# Design review: an antibody Fv against a Caldilinea head-tail adaptor protein

Target, the head-tail adaptor protein from Caldilinea sp.: MASSVVGKNQAATAFNKVWRMLGKPTLSIVVPISEWVLPTGVNYSRHYDQFVDENGVAVNVDWASQPSLSSPFLTRQAPRSVRLQLPGQSTVNEMTVVLPWSSIAQERIAAAWGVNINGQIYRVRSWECQPAGVDDPASIAVQLAEENR

Starting Fv, with heavy (HC) and light (LC) chains each numbered sequentially: VH: DVQLQESGPSLVKPSQTLSLTCSVTGDAVNKGEWSWIRKFPGNRLEYMGYVLGKGLAYYNPSLKSRISITRDTSKNQYYLDLNSVTTEDTATYYCANLERFYWGQGTLVTVSA VL: DIVLTQSPATLSVTPGNSVSLSCRASQSVRQYLHWYQQKSHESPRLLIKYALIRSSGIPSRFRGRGRGTRFRLSINSVETEDFGMYFCQQSGGQPYTFGGGTKLEIK

Co-folded model of the target and the binder:
Amino acid sequence: MASSVVGKNQAATAFNKVWRMLGKPTLSIVVPISEWVLPTGVNYSRHYDQFVDENGVAVNVDWASQPSLSSPFLTRQAPRSVRLQLPGQSTVNEMTVVLPWSSIAQERIAAAWGVNINGQIYRVRSWECQPAGVDDPASIAVQLAEENR
Amino acid sequence: DVQLQESGPSLVKPSQTLSLTCSVTGDAVNKGEWSWIRKFPGNRLEYMGYVLGKGLAYYNPSLKSRISITRDTSKNQYYLDLNSVTTEDTATYYCANLERFYWGQGTLVTVSA
Amino acid sequence: DIVLTQSPATLSVTPGNSVSLSCRASQSVRQYLHWYQQKSHESPRLLIKYALIRSSGIPSRFRGRGRGTRFRLSINSVETEDFGMYFCQQSGGQPYTFGGGTKLEIK
Repeated sequence: MASSVVGKNQAATAFNKVWRMLGKPTLSIVVPISEWVLPTGVNYSRHYDQFVDENGVAVNVDWASQPSLSSPFLTRQAPRSVRLQLPGQSTVNEMTVVLPWSSIAQERIAAAWGVNINGQIYRVRSWECQPAGVDDPASIAVQLAEENR
Repeated sequence: DVQLQESGPSLVKPSQTLSLTCSVTGDAVNKGEWSWIRKFPGNRLEYMGYVLGKGLAYYNPSLKSRISITRDTSKNQYYLDLNSVTTEDTATYYCANLERFYWGQGTLVTVSA
Repeated sequence: DIVLTQSPATLSVTPGNSVSLSCRASQSVRQYLHWYQQKSHESPRLLIKYALIRSSGIPSRFRGRGRGTRFRLSINSVETEDFGMYFCQQSGGQPYTFGGGTKLEIK
């Protein structure tokens, strides 16, 4: 289809126009926990979703000091409250953001621990490239959820 | 350039302990998550568990009373011990790092009298 | 445990034709679903990671799709080197689990 290249160029132009009007907002994609710089003796327990010392006692590790990839973004959906129907789940705020596609951004979103927007951490619930099913998409749509804490 | 290599006996008698070593080159065992997986005859795969580079381990509940996974950071190796084996433990055993998608080549262990 | 059910168990195809392999999870694994190829006497070879991302060096005829509980691996224009076992693996929950596999064989 001759229109697919034109559609990607038009999408990129529209993105950049709105992005510049909004002051060029950026987010940070925090690396997966396997790449975190942890204090001596500290590991991440996937089973308990927590950092533990050598004795298995919970410790705090600051996500803000960990490596990240910066990306332009636009909000497609404003944050809203979502009630999760699974036992033990808290109410979370949810939003959708759109990033320019690159192979690096796609890999980082897929493996991300979380996404930082203006000091607020969000977890990645899902993501998809737009258009889907092509090697060189125009953008990545990312569904984010904030934990209530 | 990361390589994982399993070693150990190819034949173990029932009721004995199956002990395997994974030697790691190109990455350090002192960080990350280091796993054992086995493939039974008939191509069924089972995730057995992992040890973290700092020593904390997790075991599949189906094996938790029989399994131990440990590491030696000075040798850059990690180990599987599976106690009280039966013929149902006959499988190809793989070491792997599934965070980075590294796999060893596998070693067949047969449990028979 | 999260059960991964692969179908069909065996898929016979003439080289040059296209196929689609299915993996269904008993509960959502979001996009933490990975596809491997394994030929006889070899270690598993990663094809697709995180449902959608082709691993380095994997031909473009391999494509993944899906999220949540339903996933597919497509192989366009199957070549003779593509015959072998294919399995999915989830990393969305503990323990990690594997599908039972699909054998791709020449028709």

All structures and binding effects described here were predicted, and none was measured.

## HC Y58N + LC Y32D + LC L52W

In the starting design, the first reference, HC Y58 lay against target H47, LC Y32 grazed target A110 and A112, and LC L52 rested on target W127. The prediction was that these substitutions would severely compromise binding.

The variant could not be placed reliably on the target and was dropped. Removing two aromatic rings or crowding W127 may have been responsible.

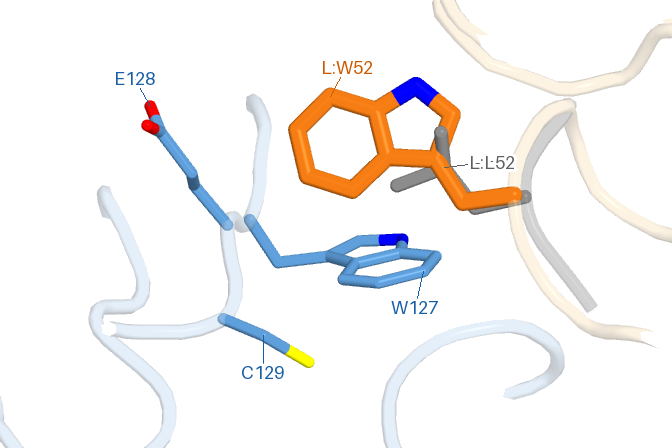
LC L52W near target W127, E128 and C129, with the old side chain gray, the new one orange and target residues blue. Here and below, any dashes link polar atoms that lie close in one sampled model; the text counts only contacts that most of the models share.

## HC Y58F + LC Q31K + LC Y50R

HC Y58 touched target H47, and LC Y50 covered target A110 and A111. LC Q31 lay against target S126 and W127, hydrogen-bonding to the latter's backbone. With the reference as baseline, the substitutions sharply lowered predicted affinity.

No dependable binding geometry emerged, and the reference stayed. Arginine may be a poor cover for two nonpolar alanines, though it was not tested alone.

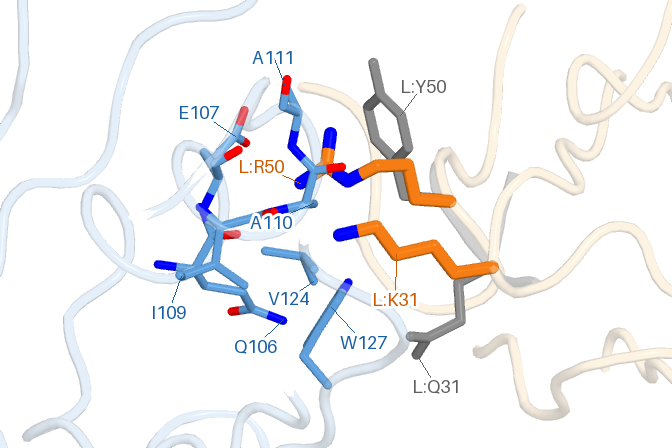
LC Q31K + LC Y50R, overlaid on the reference pose, near target E107, A110, A111 and W127.

## HC L52I

HC L52, in CDR-H2, packed against target N43. The computed comparison of HC L52I with the reference came out better.

Isoleucine kept N43 and also reached target S45. Nearby, HC Y50 gained a hydrogen bond to the target H47 backbone, and HC K54 settled against target E54. Branching closer to the backbone probably helped seat the loop without changing the position's hydrophobic character. This variant became the reference.

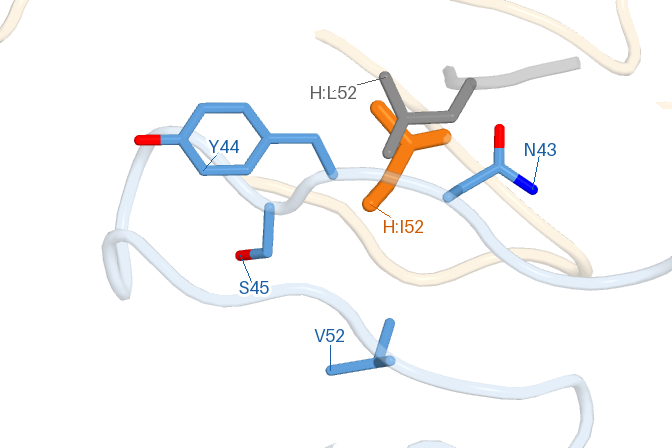
HC L52I beside target N43, Y44, S45 and V52.

## HC K31R + HC E33W + HC E99N

HC K31 skimmed target N43, HC E33 formed a salt bridge with target R46, and HC E99 touched target S34. With the substitutions in place, the binder was predicted to underperform the reference.

HC R31 hydrogen-bonded to the target E35 backbone, HC W33 lay against target I33, S34 and Y44, and HC N99 retained S34. Other contacts appeared, including a salt bridge from HC R100 to target E35. However, the R46 bridge and the contacts gained with HC L52I disappeared, which probably outweighed the additions. The variant was set aside.

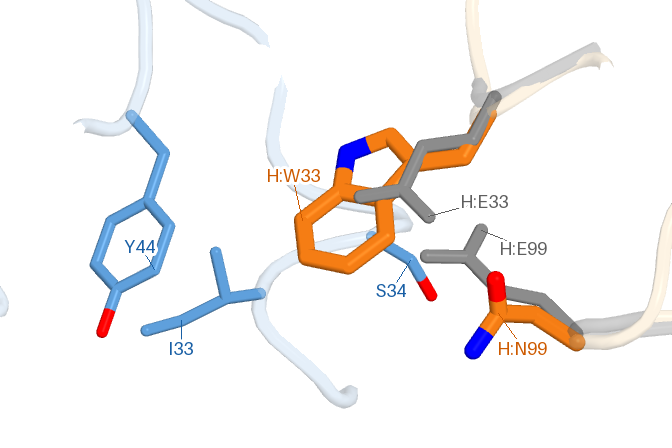
HC E33W + HC E99N near target I33, S34 and Y44, with the reference overlaid on the new pose.

## HC E33Y + HC Y50H + LC Y32D

HC E33 paired with target R46, while HC Y50 touched R46 and bonded to the target H47 backbone. LC Y32 brushed target A110 and A112. Set against the reference, this variant was modelled as a much weaker binder.

It had no reliable pose and was discarded. As with HC E33W, losing the negative charge beside R46 was a plausible contributor.

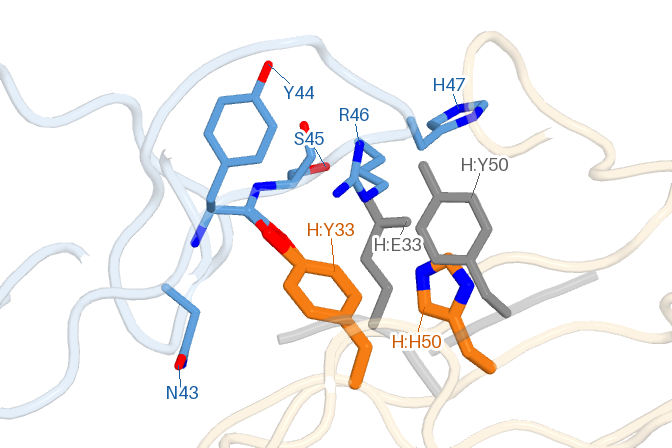
HC E33Y + HC Y50H beside target N43 through H47.

## HC L56N

HC L56, in CDR-H2, rested on target V52. Substituting asparagine would probably compromise binding, according to the prediction.

HC N56 made no lasting target contact, and the contacts gained with HC L52I were again lost. A small polar amide probably suited the valine surface less than leucine did, unsettling the loop. Leucine was retained.

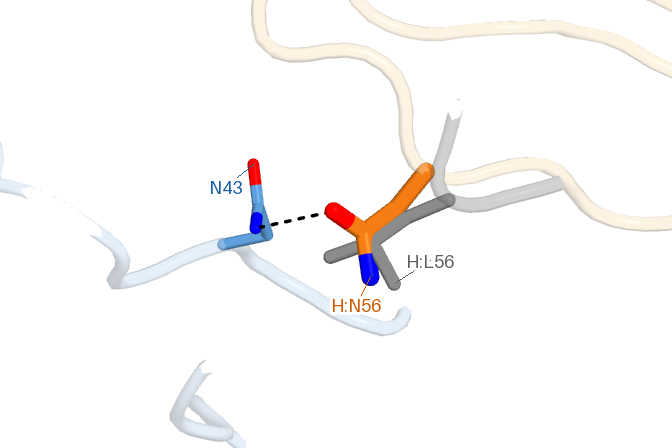
HC L56N near target N43, with the reference overlaid on the new pose.

## HC Y50W + LC Y50W + LC R54Q

HC Y50 engaged target R46 and H47, LC Y50 covered target A110 and A111, and LC R54 formed a salt bridge with target D135. Relative to the reference, the substitutions greatly reduced expected affinity.

The modelled complex was too uncertain to yield contacts, and the variant was dropped. Glutamine could not preserve the charge pair, and either tryptophan may have been too bulky.

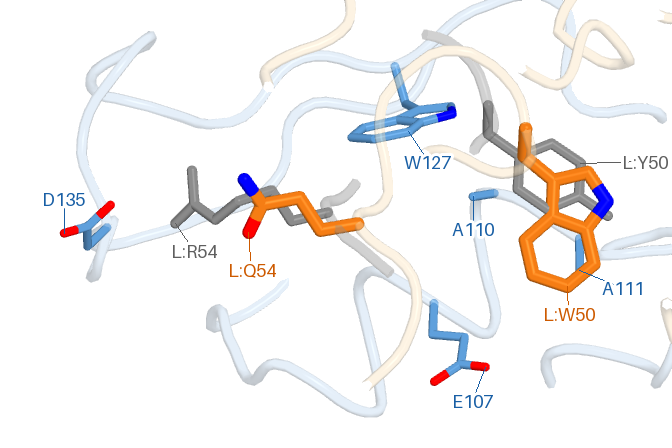
LC Y50W + LC R54Q near target E107, A110, A111, W127 and D135.

## HC G32L + HC Y58K + LC Y32W

HC G32 lightly touched target N43, HC Y58 leaned on target H47, and LC Y32 grazed target A110 and A112. In the computed comparison with the reference, this variant fared far worse.

No trustworthy pose was available to explain the result, and the reference stayed. Added bulk at either position 32, or loss of the ring against H47, could have contributed.

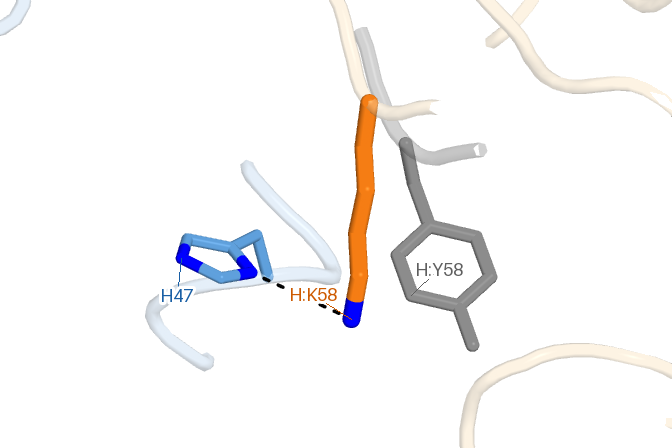
HC Y58K beside target H47.

## LC G93D

LC G93, in CDR-L3, had no persistent contact with the target. With aspartate in its place, the binder was predicted to fall far short of the reference.

This substitution alone left the Fv without a reliable placement, which no lost direct contact could explain. The loop may need glycine's backbone freedom, or may not accommodate a charged side chain here. Glycine was kept.

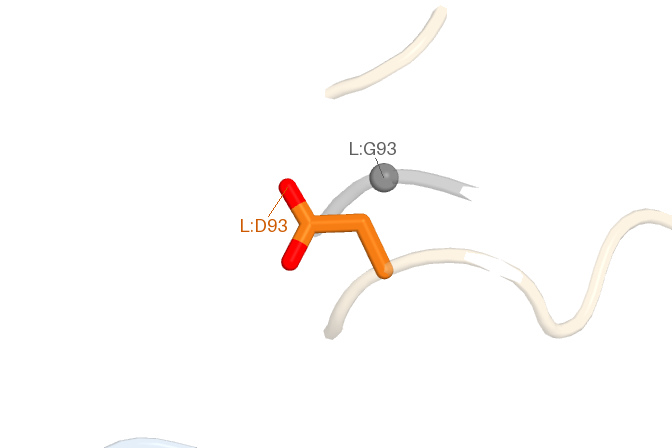
LC G93D, with no target residue close enough to be drawn.

## LC R30Q

LC R30, in CDR-L1, hydrogen-bonded to the backbone of target V124. The LC R30Q variant was a far weaker predicted binder than the reference.

Glutamine only brushed target V124 and R125, and the bond from HC Y50 to target H47 also vanished. Although glutamine can donate hydrogen bonds, it probably lacked the reach to hold this part of the interface. Arginine was kept.

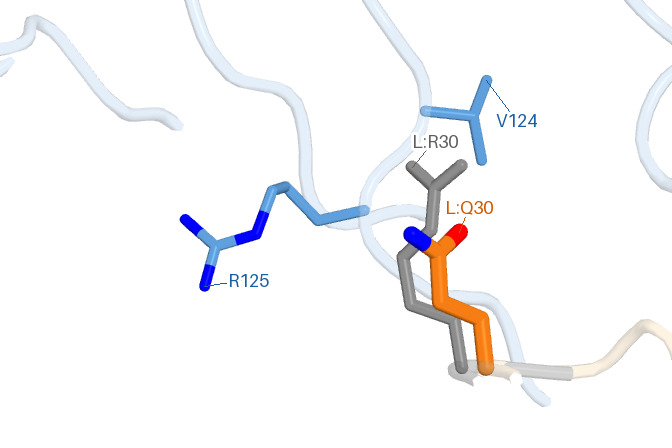
LC R30Q beside target V124 and R125.

## HC K31A + HC Y50D + HC R100K

HC K31 skimmed target N43, HC Y50 engaged target R46 and H47, and HC R100 hydrogen-bonded to the target S34 backbone. If these substitutions were made, binding would be expected to suffer greatly.

HC D50 formed a salt bridge with R46, but HC A31 and HC K100 held no steady contact. HC I52 also came away from N43, and LC Y96 lost its packing on R46. The new charge pair apparently could not repay the lost packing and backbone bonds, and the variant was discarded.

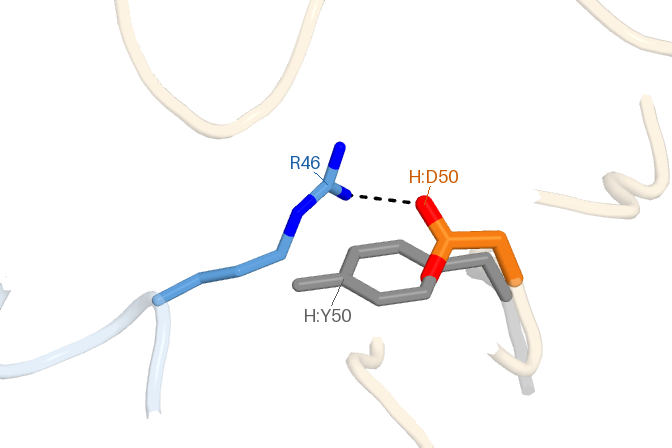
HC Y50D beside target R46, with the reference overlaid on the new pose.

## HC K54N + LC Y50F + LC Y96R

HC K54 formed a salt bridge with target E54, LC Y50 covered target A110 and A111, and LC Y96 packed against and hydrogen-bonded to target R46. Taking the reference as baseline, the substitutions raised predicted affinity.

HC N54 hydrogen-bonded to the backbones of target G41, V52 and D53 and packed against target N43 and E54, while HC I52 lost target S45. LC F50 still covered both alanines, suggesting that the hydroxyl was dispensable. LC R96 stayed against R46, despite bringing like charges together.

The compact asparagine amide, able to both donate and accept hydrogen bonds, offered a plausible explanation. No substitution was isolated, however, so none could be credited. All three were carried into the new reference.

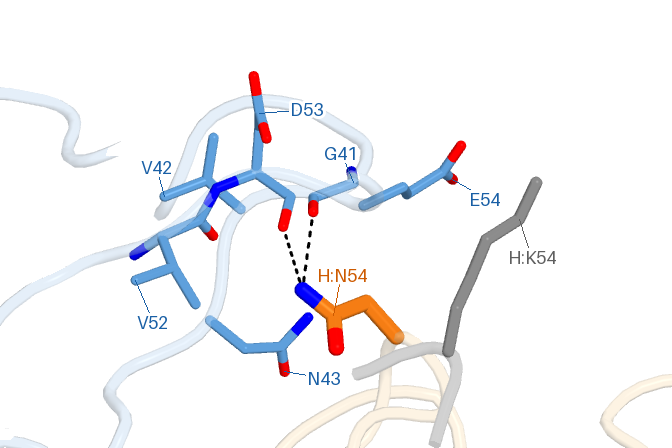
HC K54N among target G41, V42, N43, V52, D53 and E54.

## HC L56R + LC L52F + LC R96S

HC L56 now only grazed target V52, D53, E54 and G56. LC L52 rested on target W127, and LC R96 on target R46. Compared with the reference, the variant's computed binding was far worse.

It had no dependable pose and was dropped. Removing the like-charge pairing did not rescue this combination. Serine may have sacrificed useful packing, or either leucine may have fitted better than its replacement.

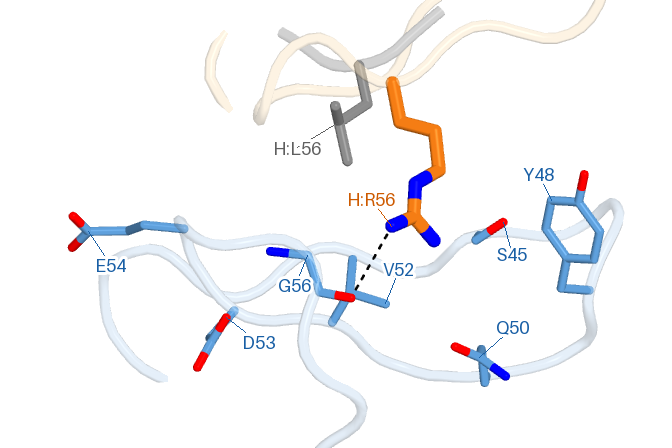
HC L56R near target V52, D53, E54 and G56.

## HC Y50L + LC Q31D + LC Y32A

HC Y50 bonded to the target H47 backbone. LC Q31 bonded to the target W127 backbone and touched target S126, while LC Y32 brushed target A110 and A112. Carrying these substitutions, the binder was predicted to trail the reference by a wide margin.

Its placement was unresolved, and the reference stayed. Neither leucine nor charged aspartate can donate a side-chain hydrogen bond, so both backbone links may have been lost.

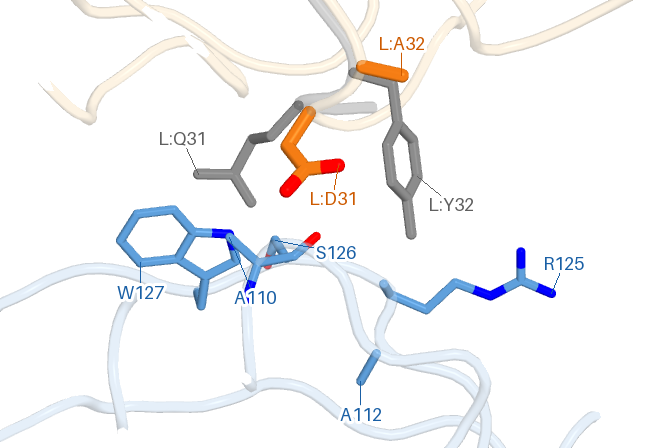
LC Q31D + LC Y32A, overlaid on the reference pose, near target A110, A112, S126 and W127.

## Final design: HC L52I + HC K54N + LC Y50F + LC Y96R

The best design overall was predicted to bind far better than the start and had a confidently modelled interface.

Its sequence: VH: DVQLQESGPSLVKPSQTLSLTCSVTGDAVNKGEWSWIRKFPGNRLEYMGYVIGNGLAYYNPSLKSRISITRDTSKNQYYLDLNSVTTEDTATYYCANLERFYWGQGTLVTVSA VL: DIVLTQSPATLSVTPGNSVSLSCRASQSVRQYLHWYQQKSHESPRLLIKFALIRSSGIPSRFRGRGRGTRFRLSINSVETEDFGMYFCQQSGGQPRTFGGGTKLEIK

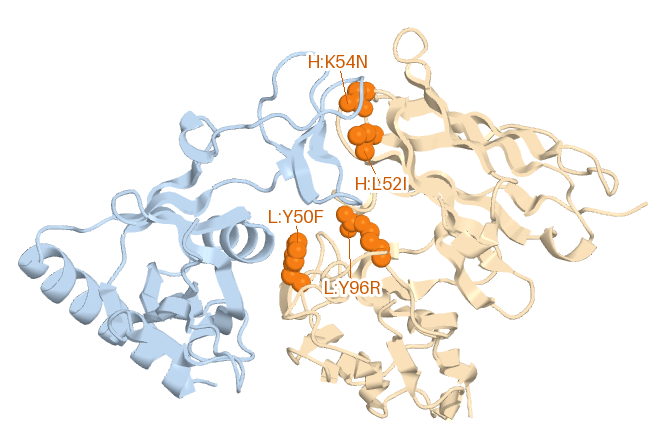
The final complex, with the target pale blue, the binder pale orange and side chains that differ from the start as orange spheres.

On the HC side, the predictions favored a closely fitting CDR-H2: isoleucine at HC 52 against target N43, asparagine at HC 54 bonding to the target backbone, and leucine at HC 56. Tyrosines at HC 50 and HC 58 engaged target H47, and acidic HC E33 paired with target R46, which LC Q94 and LC R96 also touched.

On the LC side, they favored hydrogen bonds from LC R30 and LC Q31 to the target V124 and W127 backbones, a phenyl ring at LC 50 over target A110 and A111, and aliphatic LC L52 and LC I53 against W127. Basic LC K49, LC R54 and LC R67 met target E107, D135 and E128, respectively, though none was tested alone.

The clearest substitutions to avoid were LC R30Q, LC G93D and, less severely, HC L56N, each of which weakened predicted binding by itself. Every variant that altered HC E33, HC Y50, HC Y58, LC Y32 or LC L52 also lost ground, but always alongside other substitutions. Overall, the predictions favored snug packing and hydrogen bonds to the target backbone over added bulk or new salt bridges gained at their expense.